# Reading a minibinder interface, mutation by mutation

The target is a nucleoside deaminase from Clostridium, possibly just one domain of the enzyme.

Target sequence: MFQYEKRFMDIAIEEAKKSLLLGEGSPFGAVIVDKDNNIISTGRNMMNKKFDVTSHGEIEAIRNATGKLKTLNLSNYVLYSSAEPCPMCKAAILWAKIPLIYYGTSSDDGDNAGISDKFIYEELNGGKNLRVKYIQKDREEAMKAYDLLKKSRK

Starting minibinder: SRLTELVDEAFDYISFIRNSKGGEKLADELTDLLFERVKKGKKEGEKAAVKAAEEMVALAGKVAEVVEEELARQ

Computed backbone of the complex, before any changes:
Amino acid sequence: MFQYEKRFMDIAIEEAKKSLLLGEGSPFGAVIVDKDNNIISTGRNMMNKKFDVTSHGEIEAIRNATGKLKTLNLSNYVLYSSAEPCPMCKAAILWAKIPLIYYGTSSDDGDNAGISDKFIYEELNGGKNLRVKYIQKDREEAMKAYDLLKKSRK
Amino acid sequence: SRLTELVDEAFDYISFIRNSKGGEKLADELTDLLFERVKKGKKEGEKAAVKAAEEMVALAGKVAEVVEEELARQ
Repeated sequence: MFQYEKRFMDIAIEEAKKSLLLGEGSPFGAVIVDKDNNIISTGRNMMNKKFDVTSHGEIEAIRNATGKLKTLNLSNYVLYSSAEPCPMCKAAILWAKIPLIYYGTSSDDGDNAGISDKFIYEELNGGKNLRVKYIQKDREEAMKAYDLLKKSRK
Repeated sequence: SRLTELVDEAFDYISFIRNSKGGEKLADELTDLLFERVKKGKKEGEKAAVKAAEEMVALAGKVAEVVEEELARQ
């Protein structure tokens, strides 16, 4: 069973501070820890350095962990995040099967600091003023990739 | 980069200090100073930022040494 240890949150916060100080991105950091309290990976926001809108601290930590461990399954690990994960990072956490997140600041704290993910929640919840228009085209041609997938299963 | 390595090293010392008994306030003060000095250096250029980071590593290292000596007396 995982037990919260402040030292791992301190490391996540340090990663966040490094990202800001080095001009690499917004101040967000993360640490992935196993059940024996070994640090598996760290991550910090690298959006500006990499020109990669997906390079949040949580994403970097997950990429580093799965690459090191050679697995997509992180179900035996915990993620410490300096901030509540945004919807993109929550989806990545689900894809990685991470069962437990400790987080520091809330989404509301981020909003008050000028770093808001509310527009993402608004978009995902639907409504009349959506920012992204989705138009389906060539469905039957695109389905052919799934036909190949079925054939590769023998 | 050299600046990244020095900032990492400075934060290693700061983390050690933070985890010491009563070290949180001192670690916060060193963090604030690190930000102040490196940001000022970056406005002047990469070499100035590196020099500021080197000085902060030296300072944080000396503080960490004092903290380590205090722990050894316990």

All structures here are computed, not measured, so read every effect on binding as a prediction too.

## 1. Binder positions 3 and 35

The mutant carries L to K at position 3 and F to V at position 35; predicted binding is greatly diminished relative to the starting design, our first incumbent. In that design, L3 on helix 1 rests against the target's L22, while F35 on helix 2 spreads over the target's K17, L20 and L21. The mutant cannot be placed reliably on the target.

Lysine brings charge to a nonpolar contact, and valine has far less surface than an aromatic ring. Either could be responsible, and we keep neither.

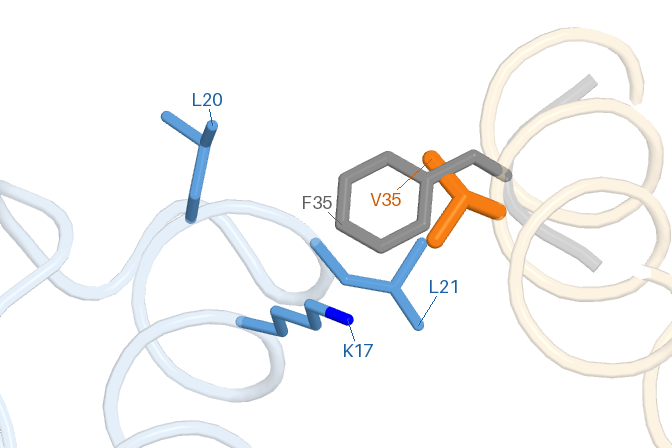
F to V at position 35 near target K17, L20 and L21, with the old side chain gray, the new one orange and target residues blue. In every panel, a dashed line is a polar contact in that particular model; a bond that most other predictions lack is treated as absent in the text.

## 2. Binder positions 18 and 24

R to S at position 18 and E to Y at position 24, applied together, yield a looser predicted binder than the incumbent. The binder's R18 lies against the target's D10, though also near the like-charged K17; serine makes no lasting contact. On helix 2, the binder's E24 forms a salt bridge with the target's K6, which tyrosine only grazes.

Elsewhere, the binder's K42 gains a hydrogen bond to the backbone of target L22, and its D12 comes close to the similarly negative target E14. The lost packing and charge pairing plausibly outweigh any gain. The incumbent stays.

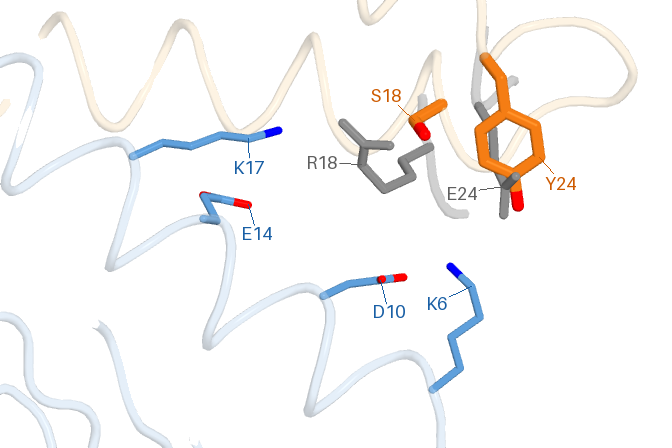
R to S at position 18 and E to Y at position 24, with target K6, D10, E14 and K17.

## 3. Binder positions 35 and 39

For the variant with F to L at position 35 and K to V at position 39, we'd expect weaker binding than the incumbent's. The original F35 covers target K17, L20 and L21, whereas K39, a turn further along helix 2, only brushes L21. The variant has no dependable pose, so we cannot inspect its contacts.

Leucine keeps position 35 hydrophobic but lacks the broad, flat ring. Valine branches close to the backbone and is a poorer helix former than lysine. Both are possible costs, and both mutations are dropped.

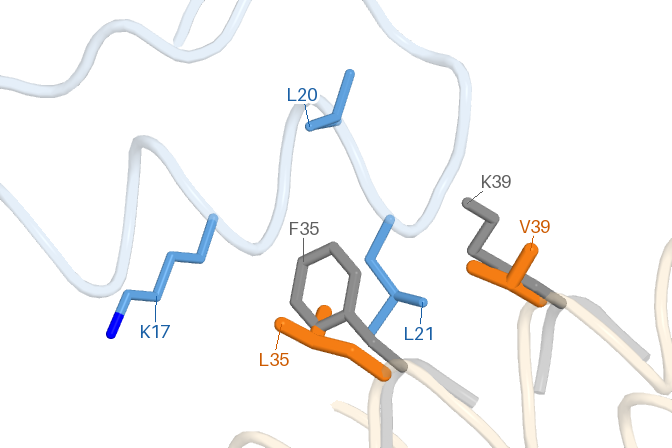
F to L at position 35 and K to V at position 39, with target K17, L20 and L21.

## 4. Binder positions 31 and 35

With T to D at position 31 and F to M at position 35, the binder is predicted to bind less avidly. On helix 2, T31 hardly reaches the target's K17, and aspartate turns this into a salt bridge. Methionine, meanwhile, keeps the contact with target L21 but loses those that F35 makes with K17 and L20.

An exposed salt bridge competes with water and often earns little, so it may not repay the lost packing. The incumbent stands.

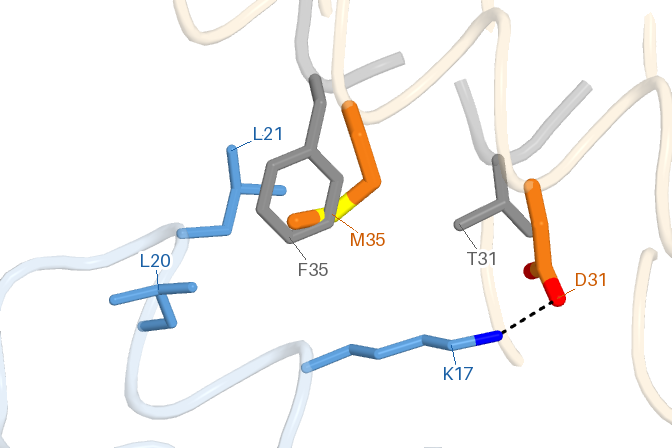
T to D at position 31 and F to M at position 35, with target K17, L20 and L21.

## 5. Binder positions 4 and 35

According to the prediction, T to I at position 4 with F to L at position 35 makes the binder much worse at holding the target. In the incumbent, T4 on helix 1 sits against target L22, and F35 against K17, L20 and L21. The mutant settles into no convincing pose and is discarded.

Isoleucine looks like a natural partner for a leucine, but we do not see it alone. Leucine at 35 also appears in round 3, which casts suspicion on the missing ring without isolating its effect.

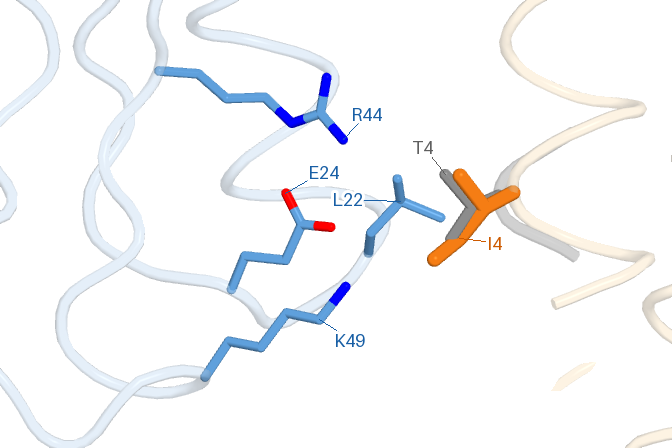
T to I at position 4, with target L22, E24, R44 and K49.

## 6. Binder positions 8 and 15

The mutant carries D to E at position 8 and S to R at position 15; predicted binding is greatly enhanced. Both sit on helix 1. The binder's D8 forms a salt bridge with target K18. Glutamate, one methylene longer, lies along K18 and pairs instead with R44, on a target strand.

The binder's S15 only skims target E14. Arginine makes a salt bridge with E14 and packs against both it and I11, at the price of approaching the positive K18. Long charged side chains seem to suit this surface because they offer both nonpolar stems and complementary tips. We cannot divide the credit, and the double mutant becomes the incumbent.

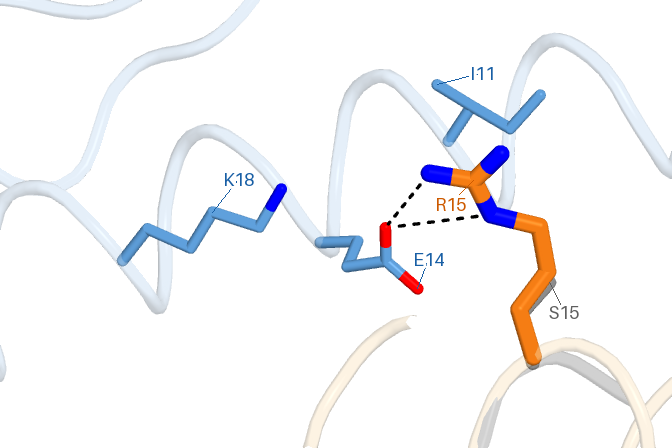
S to R at position 15, with target I11, E14 and K18.

## 7. Binder position 11

F to E at position 11, applied to the new incumbent, yields a far looser predicted binder. F11, in the middle of the binding face of helix 1, nestles against the target's E14, K17 and K18. With glutamate there, no trustworthy pose emerges.

Nearby lysines might seem to invite an acid, but their long stems are nonpolar. The ring probably uses that surface, whereas glutamate offers less packing and brings negative charge toward target E14. We keep F11.

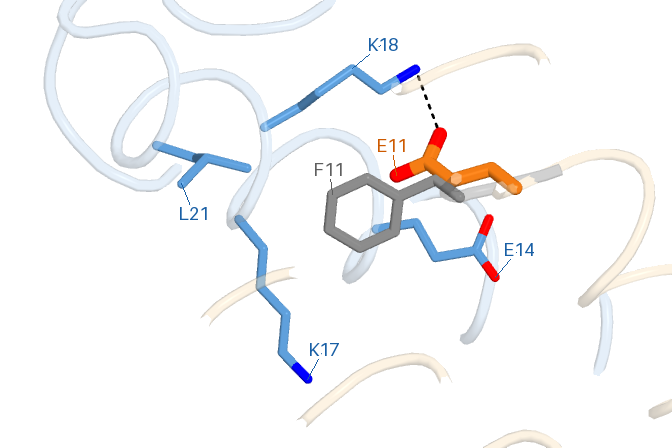
F to E at position 11, with target E14, K17, K18 and L21.

## 8. Binder position 71

For the variant with L to E at position 71, we'd expect binding on par with the incumbent's. This position is on helix 3, and neither side chain makes sustained contact with the target. That presumably explains why so sharp a change in chemistry matters so little. The mutation is not adopted.

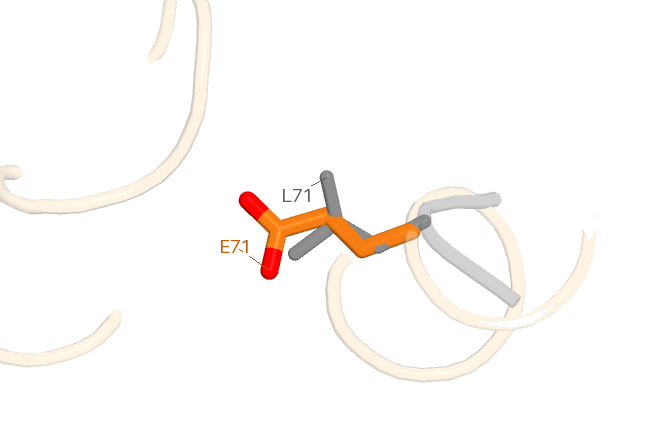
L to E at position 71, with no target residue near enough to draw.

## 9. Binder positions 15 and 24

With R to S at position 15 and E to K at position 24, the modelled binder may well bind less avidly. Returning to serine gives up the packing on target I11 and the salt bridge with E14, which the binder's R18 now takes over. At binder position 24, lysine replaces an attraction to target K6 with a meeting of like charges.

Both mutations undo a charge pair, so either may contribute. The incumbent is unchanged.

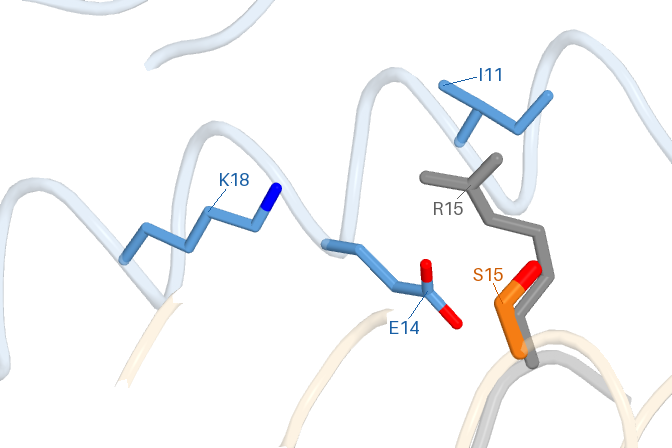
R to S at position 15, with target I11, E14 and K18.

## 10. Binder positions 4 and 34

According to the prediction, T to N at position 4 with L to V at position 34 makes the binder much worse at holding the target. Asparagine trades threonine's packing on target L22 for a hydrogen bond to the target's E24. On helix 2, L34 presses against target L21, which the shorter valine scarcely reaches.

Other contacts shift too: the binder's E8 pairs with target K18 but nears the like-charged E15, and its R18 pairs with target E14. The new polar contacts apparently cannot replace close packing on the target's leucines. Neither mutation is kept.

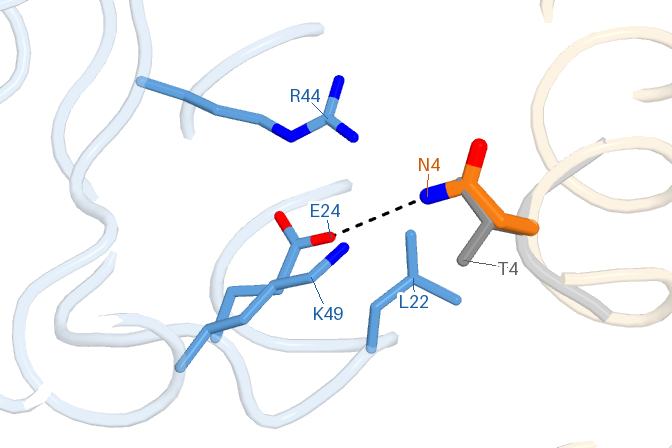
T to N at position 4, with target L22, E24, R44 and K49.

## 11. Binder position 15

The mutant carries R to V at position 15; predicted binding is sharply diminished. Valine still packs on target E14, but it loses arginine's salt bridge and its contact with I11. It also removes the positive charge near target K18, evidently too small a benefit.

This single mutation supports the idea that position 15 needs reach and positive charge, as round 9 hints. The contacts do not explain why the loss is larger here than with serine. R15 stays.

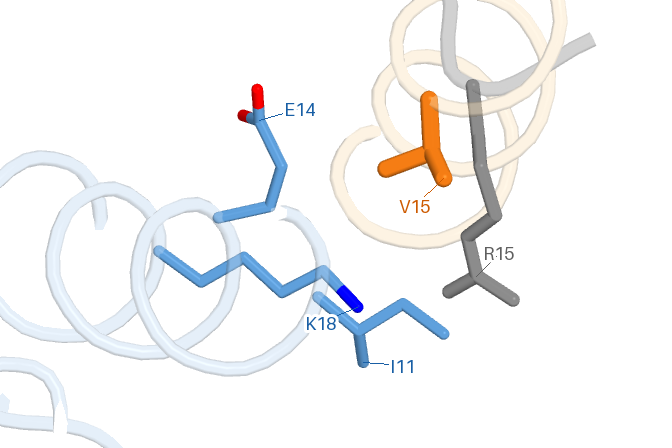
R to V at position 15, with target I11, E14 and K18.

## 12. Binder position 8

E to W at position 8 yields a much looser predicted binder. The incumbent's glutamate runs along target K18 and pairs with R44, while the tryptophan variant has no reliable pose.

Aromatic rings can lie favorably against lysine and arginine, but tryptophan is bulky, rigid and uncharged. Crowding, loss of the salt bridge or both may account for the result. We retain E8.

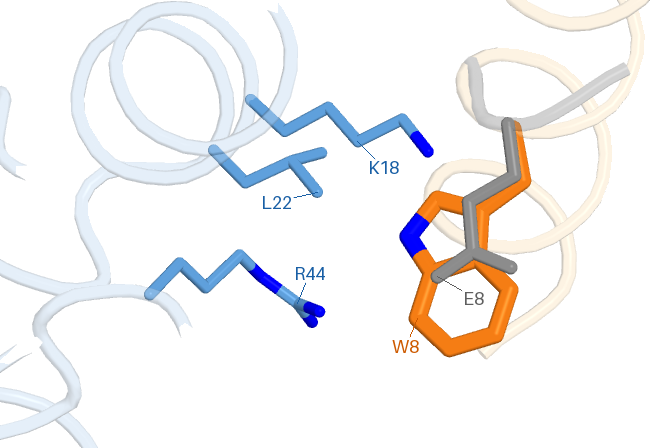
E to W at position 8, with target K18, L22 and R44.

## 13. Binder position 42

For the variant with K to M at position 42, we'd expect about the same binding as the incumbent's. K42, on helix 2, donates a hydrogen bond to the backbone of target L21. Methionine gives that up and makes only glancing contact with L21 and L22.

The hydrogen bond may be worth little, or the light nonpolar contact may offset its loss. With no clear gain, lysine remains.

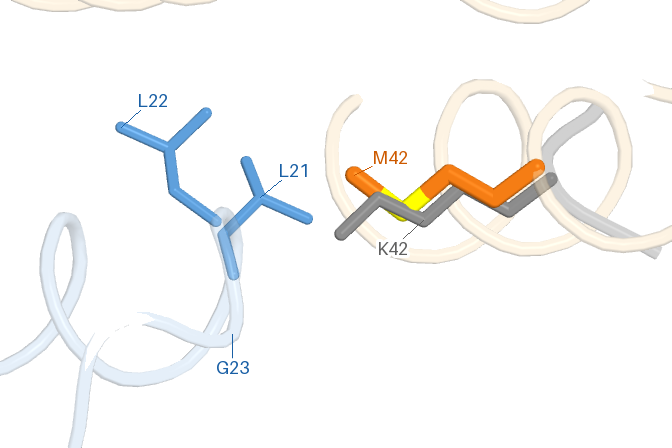
K to M at position 42, with target L21, L22 and G23.

## 14. Binder position 39

With K to L at position 39, the binder is predicted to bind more avidly. Where lysine only brushes target L21, leucine packs against it, joining the binder's V7, L34, F35 and V38 around that side chain.

The likely benefit is fuller burial of L21 by a residue well suited to a helix. Valine at this position in round 3 is shorter and comes with a mutation at 35, so it is not a clean comparison. The L39 variant becomes the incumbent.

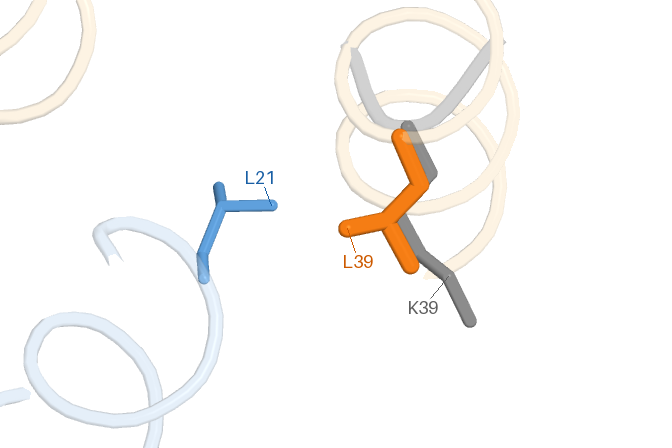
K to L at position 39, with target L21.

## 15. Binder positions 34 and 35

According to the prediction, L to E at position 34 with F to Q at position 35 makes the binder far worse at holding the target. Glutamate still packs on target L21, as leucine does, but carries a charge into that nonpolar cluster. Glutamine only grazes target K17 and L21 and loses the ring's contact with L20.

The binder's R15 and R18 gain salt bridges with target E15 and E14, respectively. As in round 10, added charge pairs appear to be poor compensation for a weakened hydrophobic patch. The incumbent stands.

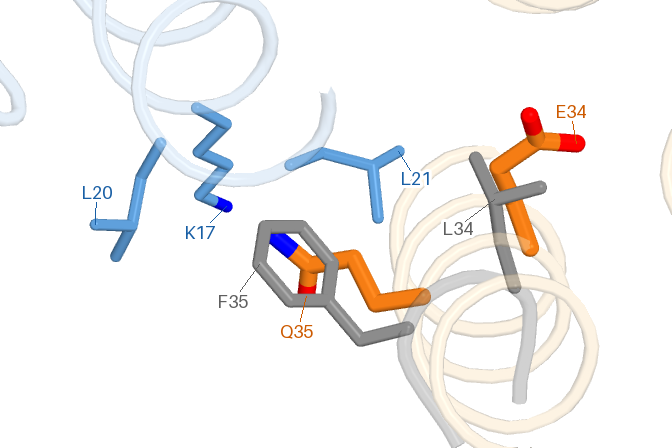
L to E at position 34 and F to Q at position 35, with target K17, L20 and L21.

## 16. Binder position 8

The mutant carries E to Y at position 8; predicted binding is greatly diminished. Tyrosine packs against target K18 and R44 and hydrogen bonds to R44, but glutamate's salt bridge is gone. The binder's R15 also loses its packing on target I11.

Together with round 12, this suggests that a flexible acid suits the site better than a large ring, even one that makes respectable contacts. Tyrosine is not carried forward.

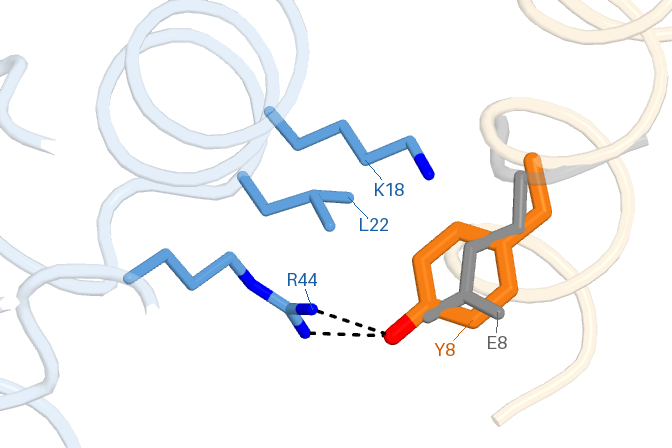
E to Y at position 8, with target K18, L22 and R44.

## What this target wants from a binder

The best design combines D to E at position 8, S to R at position 15 and K to L at position 39. It is predicted to bind far better than the starting design, and its interface is modelled with confidence.

Final sequence: SRLTELVEEAFDYIRFIRNSKGGEKLADELTDLLFERVLKGKKEGEKAAVKAAEEMVALAGKVAEVVEEELARQ

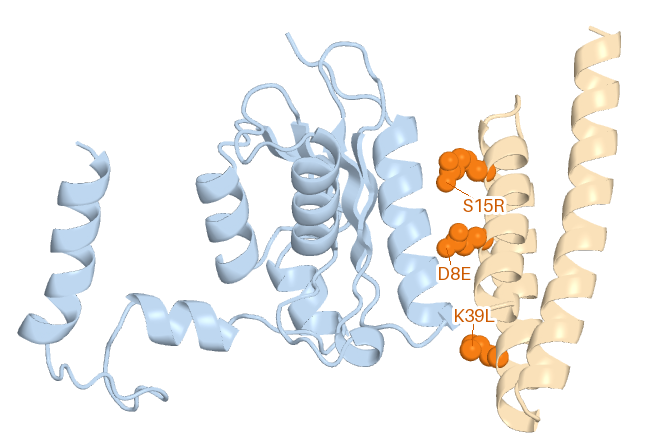
The whole final complex, with the target pale blue, the binder pale orange and side chains that differ from the start as orange spheres.

The predictions favor close hydrophobic packing around the target's leucines. Binder V7, L34, F35, V38 and L39 surround target L21, while L3, T4 and V7 meet L22. They also favor phenylalanine at binder position 11, against target E14, K17 and K18, and probably at 35, against K17, L20 and L21. Every variant lacking F35 fares worse, though each carries a second mutation.

Beside this packing, the predictions favor long side chains of complementary charge: binder E8 for target R44, binder R15 for target E14 and I11, and, less certainly, binder E24 for target K6. Binder positions 42 and 71 tolerate the substitutions tried.

The predictions argue against an acid at binder position 11, large rings at 8, short side chains at 15, and smaller or polar residues at 34 and 35. In these models, a new salt bridge or hydrogen bond does not make up for lost packing on the target's leucines.